# Nanobody variants against a Bacillaceae DUF1659 domain-containing protein

Target, a DUF1659 domain-containing protein from Bacillaceae: MAETLLKESRLKLIFDNGVDGDGKQLFKSKTFSNIRLDSTPDELQSAAQAIASLSQKALYGVERNDSSDIQA

Starting nanobody, numbered sequentially along the chain: QVQLVESGGGLVQAGGSLRLSCAASGFTSDFYVTGWYRQAPGKQRELVAAIVSSGFIAEGDSVKGRFTISRGNAKNTVYLQMNSLSVEDTAVYYCARAVENSGYRPPRGLKMYWGQGTQVTVSS

All structures and changes in binding were predicted by a computational model, and none was measured.

Round 1. Ala58Phe, in the binder's CDR2, underperformed the starting design in silico. Ala58 had rested its methyl group against Phe32, on a strand of the target, whereas the variant could not be placed with confidence. The site probably lacked room for an aromatic ring, and the starting design remained the incumbent.

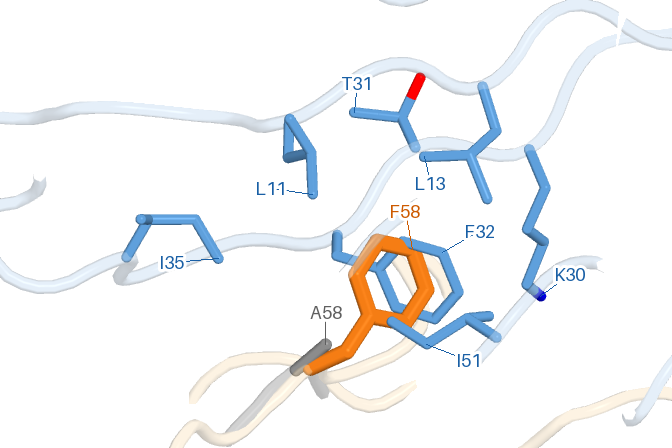
Ala58Phe laid onto the earlier design's pose, with the old side chain gray, the new one orange and target residues, including Phe32, Ile35 and Ile51, blue. The close-ups each come from a single predicted structure, whose polar contacts are dashed; the discussion ignores those that don't recur across predictions.

Round 2. The CDR1 change Gly35Asp underperformed the incumbent. Gly35 had only grazed Leu54, a helical residue of the target, and no reliable binding mode emerged with aspartate. A likely reason was the cost of confining a charged group beside a hydrophobic side chain, in a space that glycine had left open.

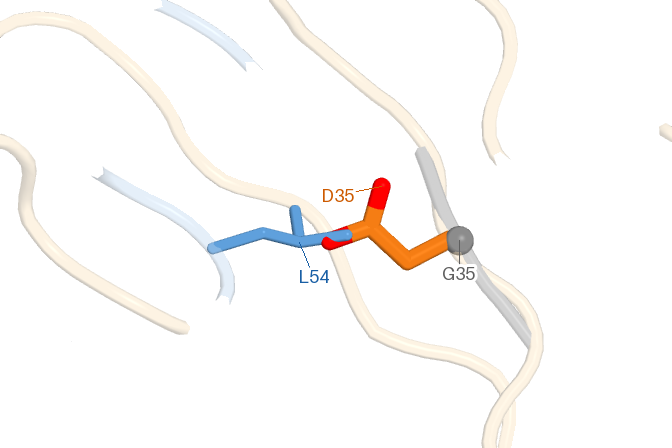
Gly35Asp overlaid on the earlier design's pose, beside target Leu54.

Round 3. With Ala58Tyr, the binder underperformed in silico. In place of alanine's contact with target Phe32, the model returned only an uncertain arrangement of the two proteins. Tyrosine and phenylalanine thus behaved alike, which suggested that their shared bulk mattered more than the hydroxyl group.

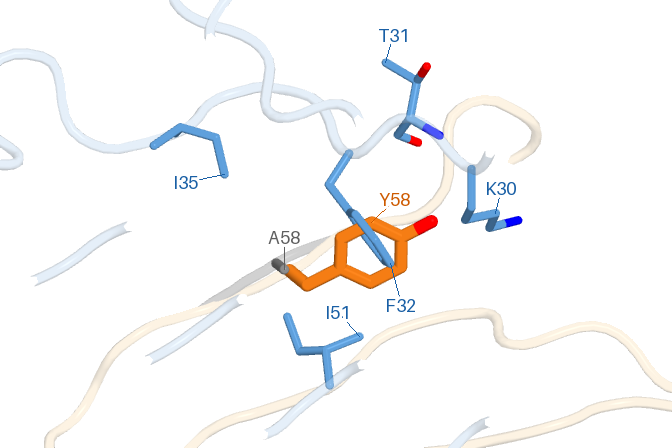
Ala58Tyr overlaid on the earlier design's pose, near target Lys30, Phe32, Ile35 and Ile51.

Round 4. Phe31Leu, in CDR1, underperformed the incumbent. Phe31 had made no consistent contact with the target, yet the leucine variant had no dependable pose. The contacts did not explain this result, although the ring may have helped to shape the binder's own loop.

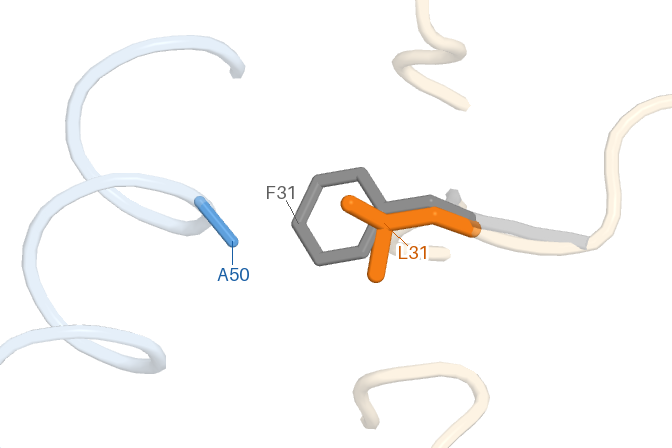
Phe31Leu laid onto the earlier design's pose, with target Ala50.

Round 5. The variant carrying Glu59Tyr in CDR2 underperformed in silico. Glu59 had formed a backbone-to-backbone hydrogen bond with Ser33 on the target strand, and with tyrosine the complex could not be modelled confidently. Because that bond did not use the side chain, any effect of exchanging a carboxylate for a large ring was presumably indirect.

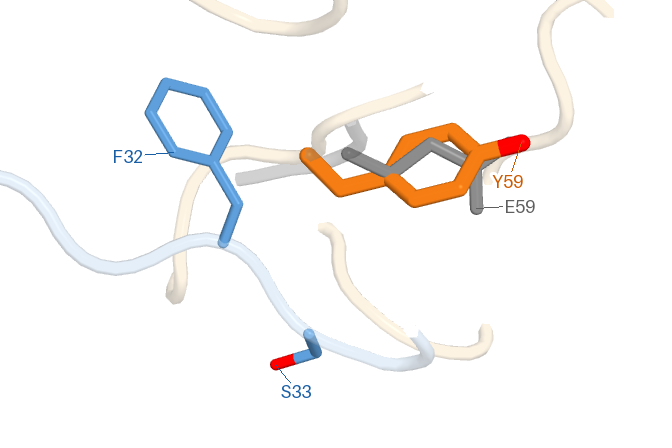
Glu59Tyr laid onto the earlier design's pose, next to target Phe32 and Ser33.

Round 6. Leu110Arg, in CDR3, outperformed the starting design by a wide margin and became the incumbent. Leu110 had lain against target Ser53, but Arg110 held no persistent contact in this prediction, and binder Phe56 also lost its packing against target Leu11. The contacts therefore left the large predicted gain unexplained. A flexible, charged side chain may have suited the polar surroundings of Ser53 better than leucine did.

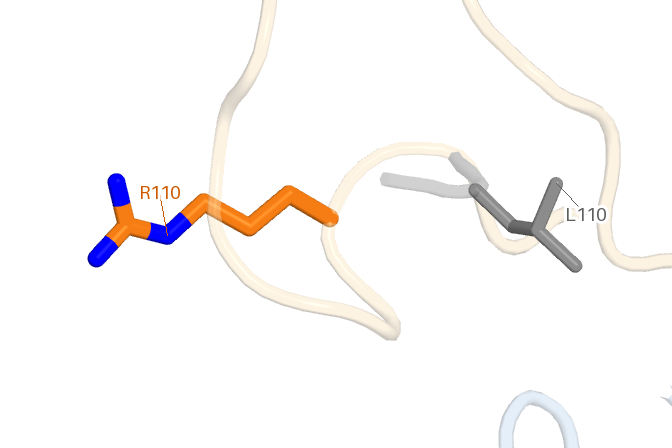
Leu110Arg, with the earlier binder laid onto the new pose and no target residue near enough to draw.

Round 7. The CDR2 change Val52Asn performed on a par with the incumbent and was not kept. Val52 had packed against Ala47 and Ala50 of the target helix, while Asn52 merely brushed these residues and Ser46. Elsewhere, binder Phe56 gained contact with target Ser39 and Glu43, binder Glu100 met target Ala50, and binder Asp61 lost its hydrogen bond to target Ser33. The added packing may have offset the looser fit of a polar amide on a nonpolar patch.

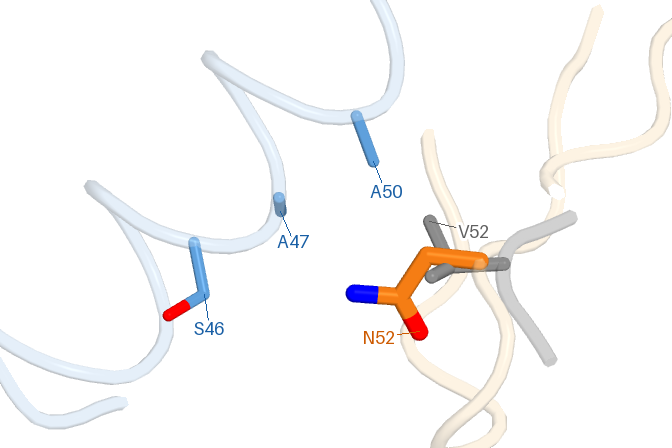
Val52Asn beside target Ser46, Ala47 and Ala50.

Round 8. Val33Ile, in CDR1, heavily underperformed in silico. Val33 had sat against Ala50 and Leu54 on the target helix, and the isoleucine variant gave no trustworthy pose. Isoleucine retains valine's branching and hydrophobicity while adding a single carbon, so the size of the loss pointed to a very close steric fit.

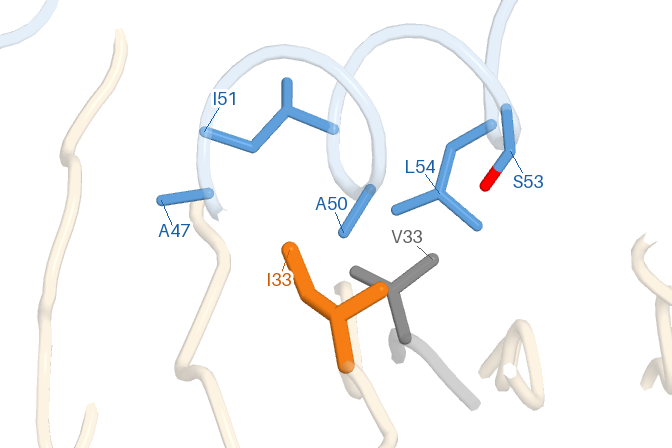
Val33Ile among target Ala47, Ala50, Ile51, Ser53 and Leu54.

Round 9. Ala58Leu underperformed the incumbent by a large margin. Where alanine had packed against target Phe32, leucine left the binder's placement unresolved. The difficulty at this position thus extended beyond aromatic rings, consistent with a limit on side-chain volume.

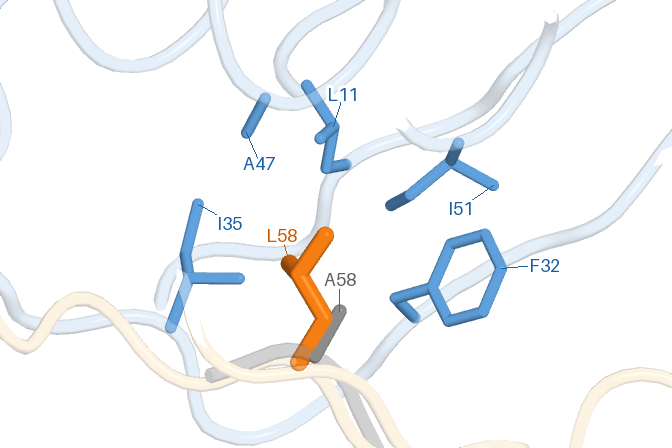
Ala58Leu with target Leu11, Phe32, Ile35, Ala47 and Ile51.

Round 10. The CDR3 change Met112Leu outperformed the incumbent in silico and was carried forward alongside Leu110Arg. Both side chains packed against target Leu54, so the gain involved no new partner for this residue. Leucine is more compact and less flexible than methionine, and it may have fitted the same hydrophobic surface with a smaller loss of freedom.

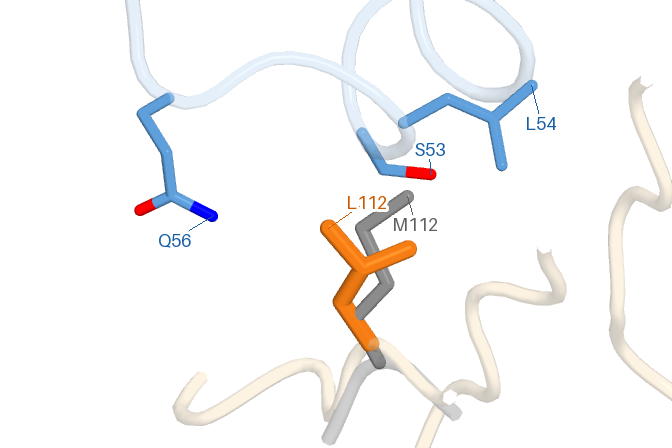
Met112Leu near target Ser53, Leu54 and Gln56.

Round 11. Arg97Lys, in CDR3, roughly matched the incumbent, which was retained. Either residue made only glancing contact with target Leu54. Binder Tyr32 gained packing against target Ala50 and Ser53, while contacts lapsed between binder Val33 and target Ile51 and between binder Leu47 and target Leu54, as did the hydrogen bond from binder Asp61 to target Ser33. Preserving the positive charge at this marginal position appeared to redistribute contacts with little net effect.

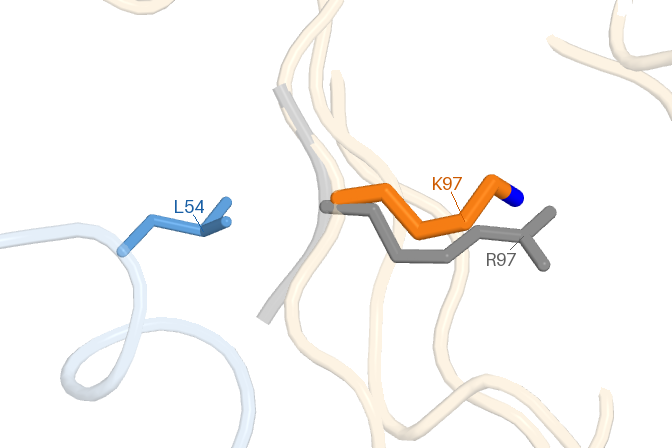
Arg97Lys beside target Leu54.

Round 12. Leu112Phe neither outperformed nor underperformed the incumbent, and leucine stayed. The ring packed against target Leu54, as leucine had. Binder Tyr32 picked up target Ala50 and Ser53, but binder Val33, Leu47 and Ala98 lost their packing against target Ile51, Leu54 and Ser53, respectively. Position 112 seemed able to accommodate a larger hydrophobic group through adjustments around it, without benefiting from the extra surface.

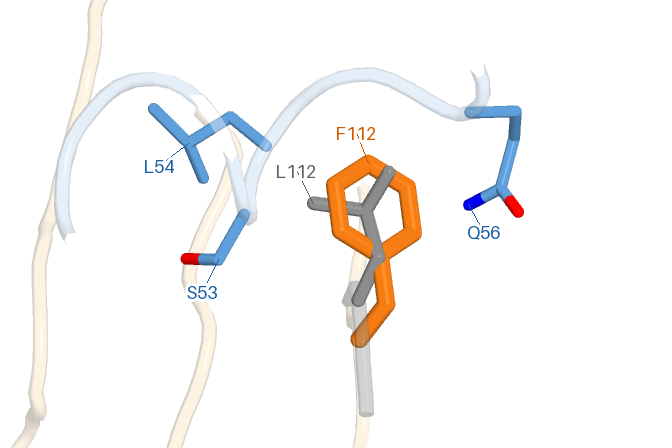
Leu112Phe near target Ser53, Leu54 and Gln56.

Round 13. The Ala58Met variant greatly underperformed in silico. Methionine kept alanine's contact with target Phe32 and reached further, to Ala47 and Ile51 of the target helix, while binder Val33 lost contact with Ile51. Touching more of the target did not improve predicted binding. Taken with the phenylalanine, tyrosine and leucine variants, this suggested that even a flexible side chain crowded the space between strand and helix.

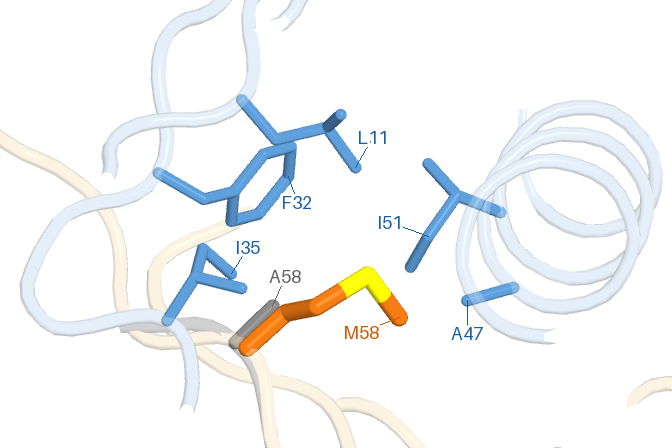
Ala58Met with target Leu11, Phe32, Ile35, Ala47 and Ile51.

Round 14. Val99Lys, in CDR3, outperformed the incumbent and joined Leu110Arg and Met112Leu. Val99 had lacked any stable target contact, and Lys99 only skimmed target Ser53. Further along the loop, however, Glu100 came to rest on target Ala50, Asn101 formed a backbone hydrogen bond to target Ser53, and Tyr104 hydrogen-bonded to target Gln45. Binder Val33, Tyr37 and Arg110 gave up the packing they had shown in the incumbent against target Ile51, Leu54 and Ser53, respectively. Lysine probably acted indirectly, favoring a loop conformation that brought its neighbors onto the helix.

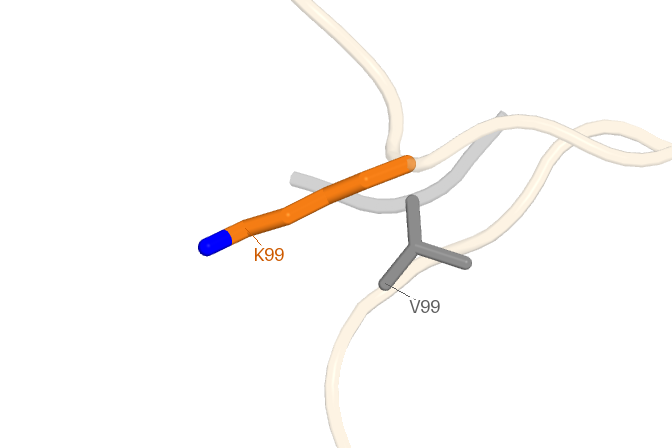
Val99Lys, with no target residue close enough to be shown.

Round 15. Arg110His came out about level with the incumbent in silico and was not adopted. By this stage, Arg110 was modelled with hydrogen bonds to the backbone of target Ser53 and Ser55. His110 kept the bond to Ser53 and packed against that residue, but lacked the bond to Ser55. Either polar side chain appeared to suit the backbone where the target helix gave way to a loop.

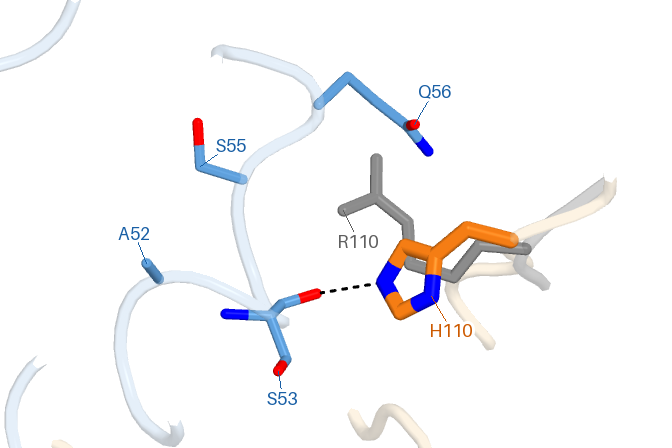
Arg110His near target Ala52, Ser53, Ser55 and Gln56.

Round 16. The charge reversal Glu100Lys, in CDR3, underperformed the incumbent, so glutamate was kept. Both side chains lay against target Ala50. Binder Tyr37 regained packing against target Leu54, while binder Val52 lost contact with target Ile51. This exchange did not clearly account for the outcome, and a positive charge directly beside Lys99 may have unsettled the loop.

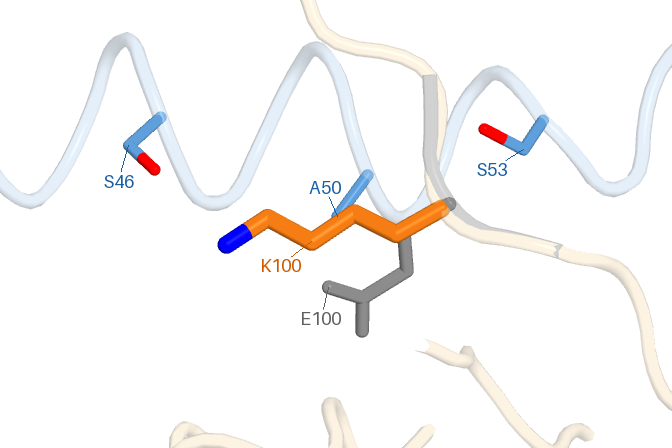
Glu100Lys near target Ser46, Ala50 and Ser53.

The best design was that of round 14, which combined Val99Lys, Leu110Arg and Met112Leu. It far outperformed the starting nanobody in silico, and its interface was predicted with confidence.

Final sequence: QVQLVESGGGLVQAGGSLRLSCAASGFTSDFYVTGWYRQAPGKQRELVAAIVSSGFIAEGDSVKGRFTISRGNAKNTVYLQMNSLSVEDTAVYYCARAKENSGYRPPRGRKLYWGQGTQVTVSS

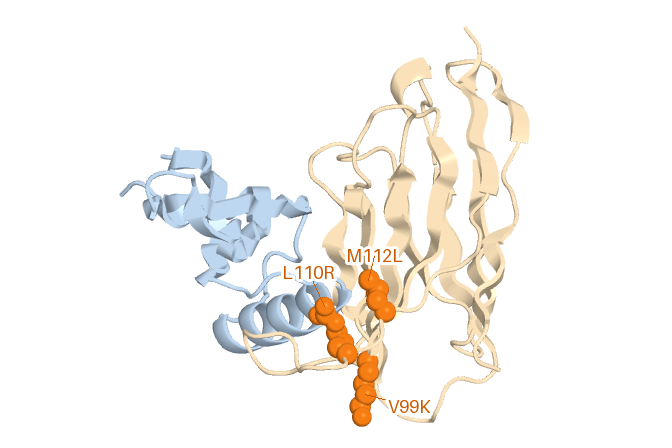
The whole final complex, with the target pale blue, the binder pale orange and the side chains that differ from the start as orange spheres.

The predictions favored a binder that covered the target helix with closely fitted nonpolar side chains. Binder Val33, Leu47, Ala98 and Leu112 surrounded target Leu54, and Tyr37 hydrogen-bonded to its backbone. Binder Ala50 and Val52 met target Ile51, Phe56 covered target Ile35, Leu44 and Ala47, and Leu47 and Ala58 rested on target Phe32.

Along the target's strands, the modelled interface otherwise relied on backbone pairing and complementary charges. The backbones of binder Leu47, Glu59 and Asp61 bonded to target Lys30, Ser33 and Thr31, respectively, while binder Glu46, Asp61 and Lys64 formed salt bridges with target Lys30, Arg10 and Glu8. In CDR3, Asn101, Ser102 and Tyr104 hydrogen-bonded to the helix, and Tyr104 and Pro106 reached the target loop from Lys57 to Leu59. Most of these positions were never varied, so their importance was inferred from the structure alone.

Among the binder positions varied, the predictions favored small residues at the apparently tight sites: valine at 33, glycine at 35 and alanine at 58. They preferred leucine or phenylalanine at 112, a polar hydrogen-bond donor such as arginine or histidine at 110, and lysine at 99 beside glutamate at 100. Asparagine at 52 and lysine at 97 were tolerated. The predictions argued against aspartate at 35, leucine at 31, tyrosine at 59 and lysine at 100, and most strongly against added bulk at 33 or 58.